A surface where aromatic and aliphatic side chains lie beside charges of both signs poses a double problem: a binder must cover the greasy parts while leaving the polar groups with partners or with water. The site here, on a bacterial DUF4258 domain-containing protein, is such a surface, and the binder is a nanobody.

Target sequence: MSDVPGHLRASDAKKRIRCIQKDGWVLFSRHAEDEMRKDELSLRDVENVLRGGVVREPEWENGSWRYHVETSKIRVVIAFRDENTLVVVTAMRRNR

Starting nanobody: QVQLVESGGGLVQPGGSLRLSCAASGFTFSDEYMTWVRQAPGKGPEWIAVITRDGIIQRTDSTKGRFTISRDNAKNTLYLQMTSLKPEDTALYYCAKIDVERGEVEYRGPGTQVTVSS

Predicted complex (target, then binder):
Amino acid sequence: MSDVPGHLRASDAKKRIRCIQKDGWVLFSRHAEDEMRKDELSLRDVENVLRGGVVREPEWENGSWRYHVETSKIRVVIAFRDENTLVVVTAMRRNR
Amino acid sequence: QVQLVESGGGLVQPGGSLRLSCAASGFTFSDEYMTWVRQAPGKGPEWIAVITRDGIIQRTDSTKGRFTISRDNAKNTLYLQMTSLKPEDTALYYCAKIDVERGEVEYRGPGTQVTVSS
């Protein structure tokens, strides 16, 4: 049995993202900020993807569970740090 | 050496205002996310507001209309403007440098006490 924080089915991850956007903290890694500048993505763009995008099943990567949240145009990759905090690991345009 | 030193707390009546300041040194202040955190007796720490290195703000709904975080990168100073203070705002307030990769406070100051009482 795994009790690793942030290991959730996609449907539960979607609910946690909504809760964090409402009452928690969305932080951006330096890598995410650099990628957003390159692809001309705003904080509002990322917020909209997190609110309305499709959440994929998690992938274990670099010591944490990562979730891809996608629209047709934008992919946002996040990791949860606790029930109230997520970090945007990267964000990119999907067909640039 | 990282130093964060808060000031501006004190005793104030309900409905009053205070401006908290936090003098930062020992790191490149303009590169960092900063936060104000409060801790009331018998309660856990509560992040009140976060300001990004570029000045973008996130804050809690309970203080959104009353408290405003800001920064002056030229002076290496973080501010919290507090208005319409209520007894439930009584707490130790401290500023903190956030490790955004870990999503947690990396360094904090000793704090400044705010007491709201008639």

The structures and binding outcomes that follow are computed predictions, not measurements. Numbering runs sequentially along each chain rather than by an antibody scheme.

At the start, the binder's Trp47, Val50, Gln58 and Thr60 gather around target Trp25, while its Tyr33 and Arg53 reach target Glu33 on a helix. Each round edits the incumbent, the best nanobody so far, and is compared with it.

Is changing arginine 53 to lysine better, worse or a tie? Far worse, by prediction. In CDR2, Arg53 forms a salt bridge with target Glu33 and lies against target Arg30 despite their like charges. With lysine, the complex cannot be placed reliably, so there are no new contacts to read. Positive charge alone seems insufficient here.

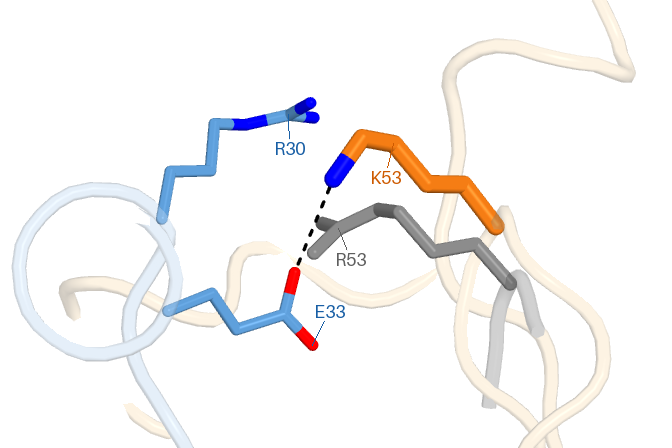
Arginine 53 to lysine beside target Arg30 and Glu33, with the old side chain gray, the new one orange and target residues blue. These views use one predicted model apiece and draw its polar contacts as dashes; only those that persist from model to model count as bonds in the text.

Does binding go up, go down or stay flat after arginine 53 to tyrosine? Predicted binding goes down. Tyrosine still rests on target Arg30, but a hydrogen bond replaces the salt bridge to target Glu33. Arginine may suit this spot because it is both flat at the tip and charged, whereas each substitute offers only one of those traits. Arg53 stays.

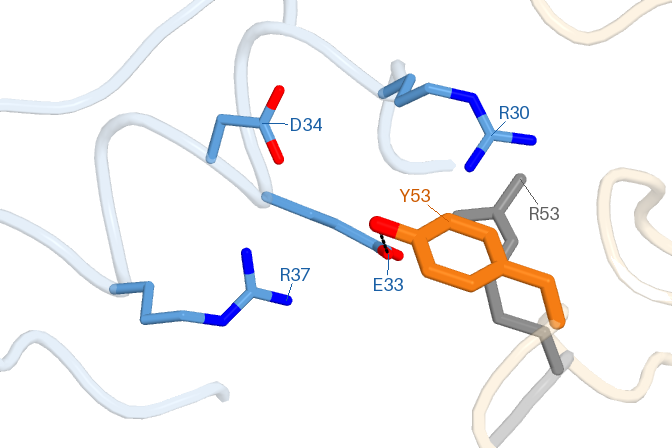
Arginine 53 to tyrosine, with target Arg30, Glu33, Asp34 and Arg37.

Is binding gained or reduced with threonine 52 to glutamine, aspartate 54 to tyrosine and isoleucine 98 to leucine? Gained, in the prediction, and all three enter the incumbent. In CDR2, neither Thr52 nor Asp54 has a lasting contact. The longer Gln52 meets target Phe28 and hydrogen-bonds to its backbone and to target Glu33, while Tyr54 lies on target Glu33 and Arg37. In CDR3, Leu98 settles against target Leu27, which isoleucine only grazes. Added reach plausibly helps, but no single edit can take the credit.

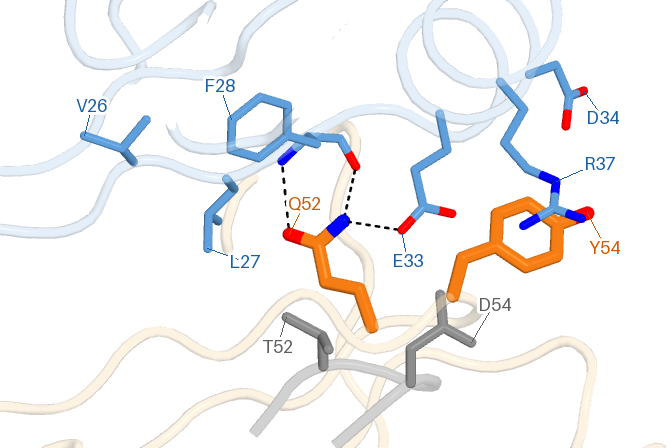
Threonine 52 to glutamine and aspartate 54 to tyrosine, near target Phe28, Glu33 and Arg37.

Tighter or looser binding after glycine 103 to alanine? Tighter, as modelled, so the edit is kept. This CDR3 glycine only brushes target Leu27 and Arg81, whereas alanine sits against that arginine. Nearby, binder Glu101 gains contact with target Ser29 and a hydrogen bond to the backbone of target Arg30, though binder Leu98 leaves target Leu27. The methyl group may fill a small gap and steady the loop.

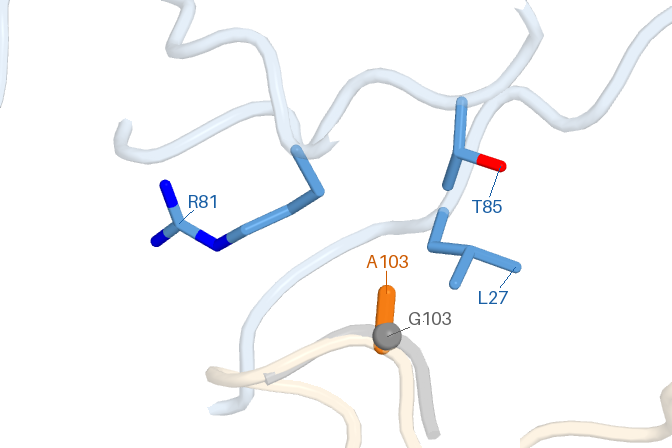
Glycine 103 to alanine, with target Leu27, Arg81 and Thr85.

Does combining tyrosine 33 to methionine, glutamate 101 to leucine and alanine 103 to glutamine damage binding? It does; predicted binding suffers badly. In the incumbent, Tyr33 of CDR1 hydrogen-bonds to target Glu33 and the target backbone from Phe28 to Arg30. Binder Glu101 also bonds to that backbone, and Ala103 touches target Arg81. The variant has no dependable bound arrangement. Lost hydrogen bonds could be responsible, but the edits cannot be separated, and all are dropped.

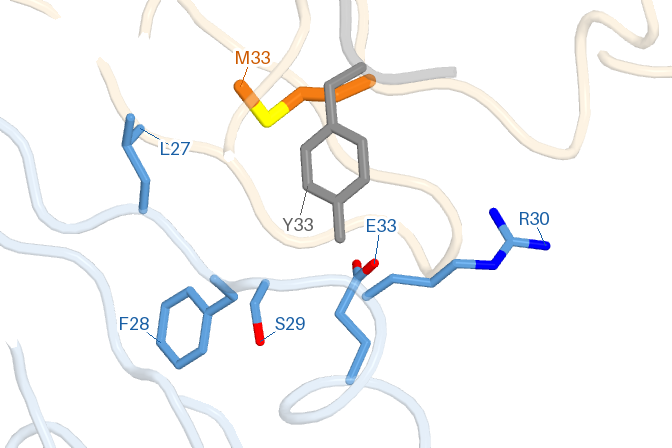
Tyrosine 33 to methionine, near target Phe28, Ser29, Arg30 and Glu33.

If the edit is glutamine 58 to glutamate, does binding suffer? Yes, it is expected to. Gln58 in CDR2 lies against target Trp25 and Val26, while glutamate hardly reaches the tryptophan. Binder Tyr33 also loses its hydrogen bonds to the target backbone. Since the two side chains are similar in shape, the likely cost is a charge beside a nonpolar patch.

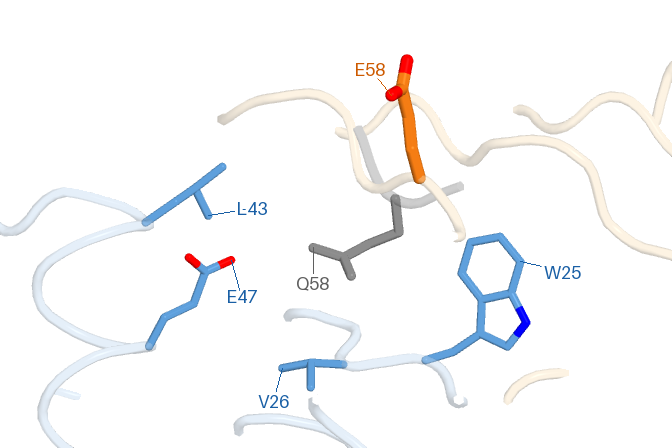
Glutamine 58 to glutamate, with target Trp25, Val26, Leu43 and Glu47.

Better, worse or a tie for alanine 103 to valine? A predicted tie, so alanine remains. Valine keeps the contact with target Arg81 and adds target Leu27 and Thr85. There appears to be room for a small branched group, though filling it brings no clear benefit.

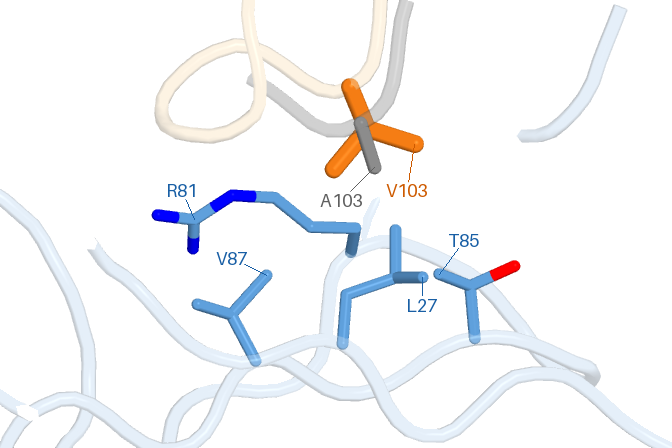
Alanine 103 to valine, with target Leu27, Arg81, Thr85 and Val87.

Up, down or flat after alanine 103 to tryptophan? Computed binding is down. Beyond target Arg81, the indole spreads over target Leu27, Phe28, Ser29 and Val87. Meanwhile binder Ile56, Val100 and Glu101 lose their packing against target Leu43, Leu27 and Ser29, respectively. The large ring probably wins its contacts by disturbing the fit elsewhere.

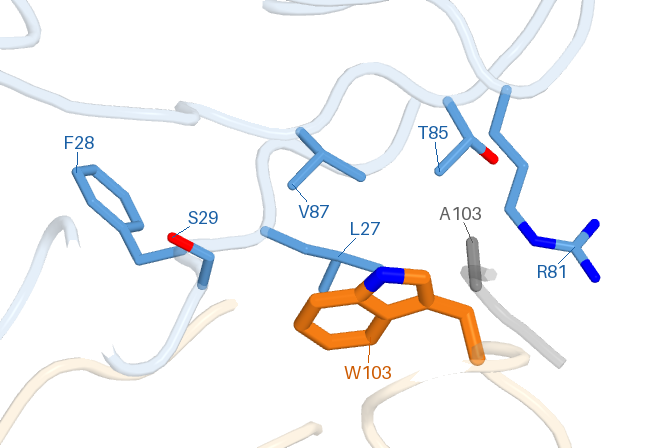
Alanine 103 to tryptophan, near target Leu27, Phe28, Ser29, Arg81 and Val87.

Is binding gained or reduced with arginine 102 to isoleucine? Neither; the prediction is about unchanged, and the incumbent stands. Either side chain at this CDR3 position merely skims target Arg81, which suggests that its chemistry matters little.

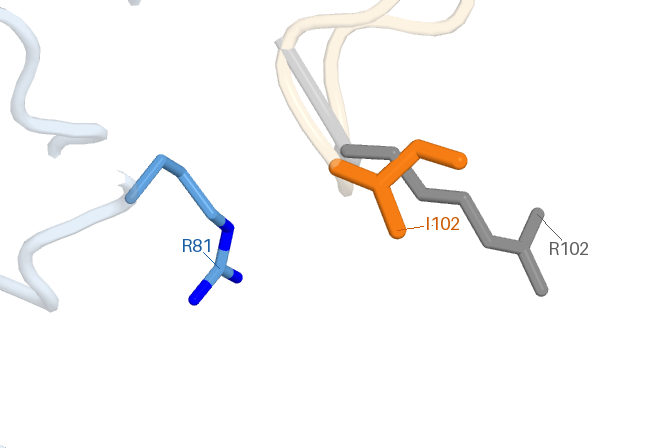
Arginine 102 to isoleucine, with target Arg81.

Is binding tighter or looser after alanine 103 to aspartate? Looser, by prediction. Aspartate still touches target Arg81, but forms no salt bridge with it and comes close to the negative target Asp82. Repulsion is a reasonable explanation, and a reminder to check every neighbor before adding a charge.

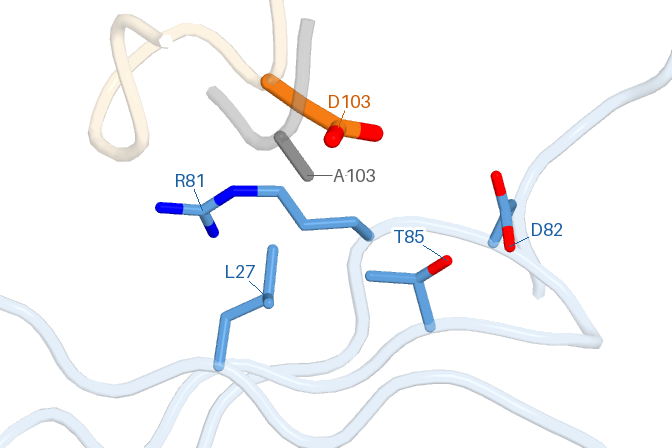
Alanine 103 to aspartate, with target Leu27, Arg81, Asp82 and Thr85.

Does glycine 55 to phenylalanine damage binding? It doesn't; modelled binding improves, and this becomes the incumbent. The CDR2 glycine has no consistent partner, whereas the ring nestles among target Phe28, Glu33, Met36 and Leu43. The backbones of binder Arg53 and Tyr54 gain hydrogen bonds to target Glu33, and binder Ile57 reaches target Trp25, although binder Tyr33 gives up its bonds to the target backbone. Covering a largely hydrophobic patch probably drives the gain.

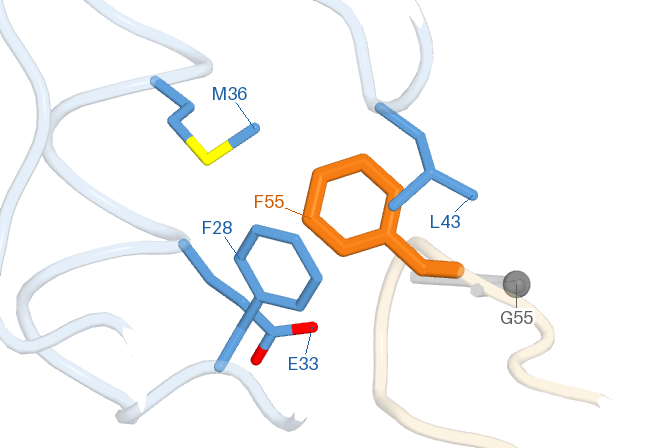
Glycine 55 to phenylalanine, with target Phe28, Glu33, Met36 and Leu43.

Would binding suffer from arginine 102 to threonine? No, it is predicted to hold steady, and arginine is retained. Threonine, like arginine and isoleucine, makes only glancing contact with target Arg81. Elsewhere binder Tyr33 and Gln52 gain hydrogen bonds while Glu101 loses some of its hold, with no evident net effect.

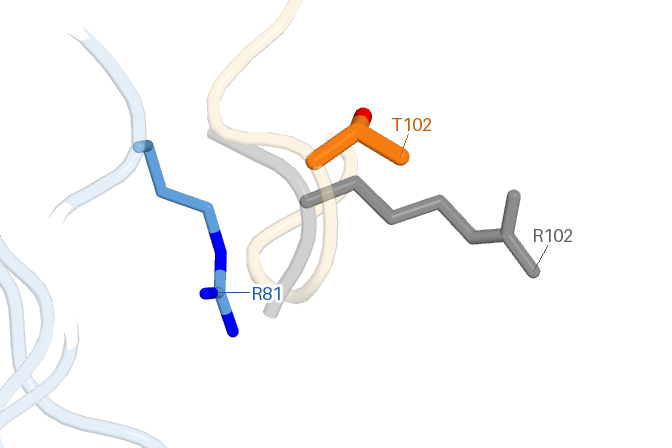
Arginine 102 to threonine, with target Arg81.

Does phenylalanine 55 to arginine come out better, worse or tied? Far worse in the prediction. Arginine keeps touching target Phe28 and Met36 and even forms a salt bridge with target Glu33, but it loses target Leu43. The ion pair apparently cannot repay the cost of replacing a ring with a charge in greasy surroundings.

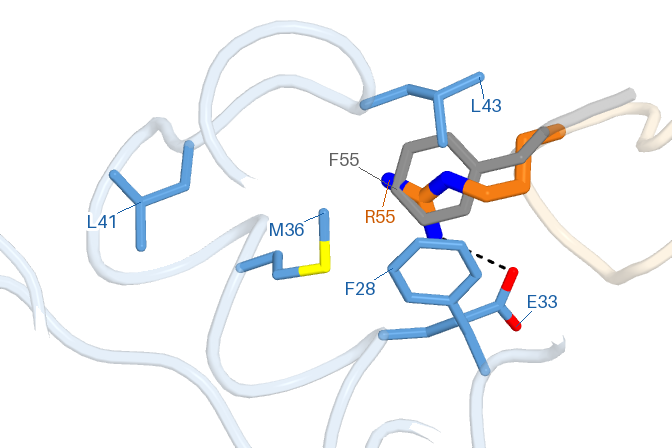
Phenylalanine 55 to arginine, near target Phe28, Glu33, Met36 and Leu43.

Is binding up, down or flat after isoleucine 57 to phenylalanine, glutamate 101 to tyrosine and alanine 103 to asparagine? Sharply down, as computed. Ile57 in CDR2 spans target Trp25, Phe28 and Leu43, whereas phenylalanine shifts to target Gly24 and Trp25. Binder Tyr101 keeps the bond from its backbone to target Arg81 but lacks glutamate's contacts with target Ser29 and Arg30. Binder Asn103 adds contact with target Thr85 and a hydrogen bond to target Asp82. The losses may outweigh these additions, but the blame cannot be assigned to one edit.

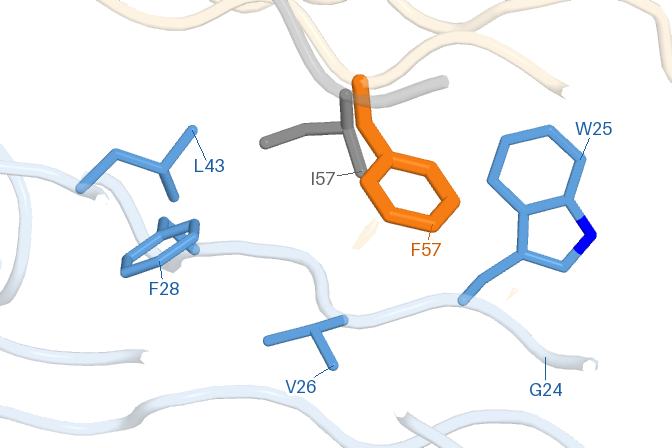
Isoleucine 57 to phenylalanine, near target Gly24, Trp25, Phe28 and Leu43.

Is binding gained or reduced with tyrosine 54 to aspartate, isoleucine 57 to threonine and glutamate 101 to proline? Predicted binding is reduced. Where tyrosine lies on target Glu33 and Arg37, aspartate pairs with the arginine but brings a like charge near the glutamate. Binder Thr57 loses isoleucine's hydrophobic contacts, and Pro101 lets go of target Ser29 and Arg30. This round alone cannot say which change matters.

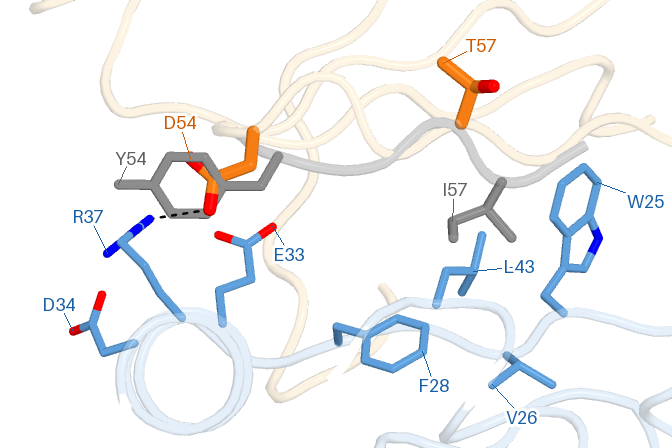
Tyrosine 54 to aspartate and isoleucine 57 to threonine, near target Trp25, Phe28, Glu33, Arg37 and Leu43.

Tighter or looser with tyrosine 54 to aspartate alone? Neither, really, as modelled, so tyrosine stays. A salt bridge to target Arg37 replaces tyrosine's packing and hydrogen bond there, perhaps offset by repulsion from target Glu33. This points to the edits at binder positions 57, 101 or both as the source of the previous round's loss.

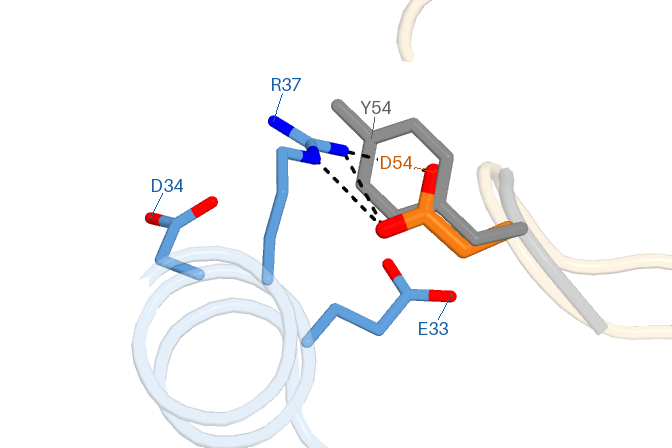
Tyrosine 54 to aspartate, with target Glu33, Asp34 and Arg37.

Does tyrosine 33 to glutamine damage binding? It doesn't; predicted binding is stable, and the incumbent is unchanged. Tyrosine leans on target Arg30 and Glu33 and hydrogen-bonds to the latter, while glutamine scarcely meets either. Binder Arg53 picks up contact with target Arg30, but the contacts do not fully explain the tolerance.

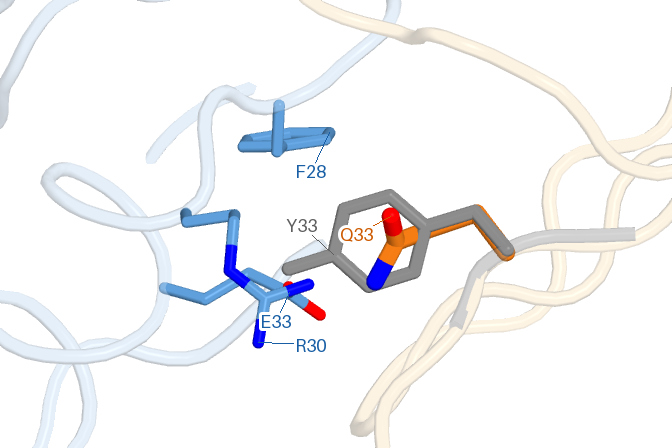
Tyrosine 33 to glutamine, with target Phe28, Arg30 and Glu33.

The best design overall carries threonine 52 to glutamine, aspartate 54 to tyrosine, glycine 55 to phenylalanine, isoleucine 98 to leucine and glycine 103 to alanine. It is predicted to bind far better than the start, with a confidently modelled interface.

Final nanobody: QVQLVESGGGLVQPGGSLRLSCAASGFTFSDEYMTWVRQAPGKGPEWIAVIQRYFIIQRTDSTKGRFTISRDNAKNTLYLQMTSLKPEDTALYYCAKLDVERAEVEYRGPGTQVTVSS

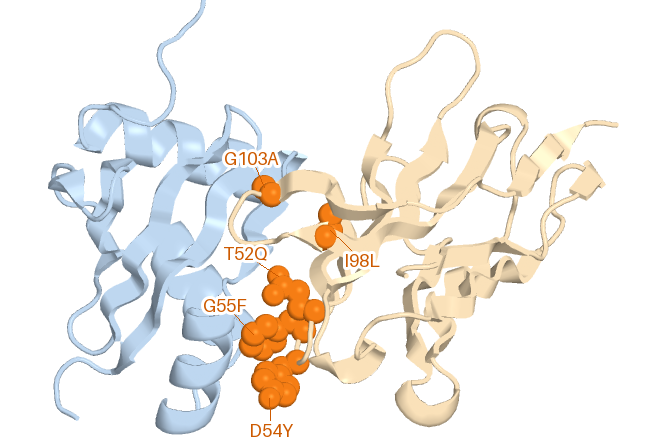
The whole final complex, with the target pale blue, the binder pale orange and side chains that differ from the start as orange spheres.

For this target, the predictions favor a binder whose CDR2 carries much of the interface. Phenylalanine at 55 and isoleucine at 57, with Trp47 and Val50 alongside, cover the target's hydrophobic Trp25, Leu27, Phe28, Met36 and Leu43. Arginine at 53 pairs with target Glu33 and Asp34. Glutamine at 52 and, in CDR3, glutamate at 101 hydrogen-bond to the target backbone, although positions 52, 57 and 101 are never tested alone. Position 103 does best with a small nonpolar side chain, alanine or valine. There is latitude at 102, for aspartate at 54 and for glutamine at 33.

The same predictions argue against lysine or tyrosine at binder position 53, arginine at 55, glutamate at 58, and tryptophan or aspartate at 103. They favor nonpolar groups that fit the greasy surface without crowding it, and they do not reliably reward an extra contact or salt bridge.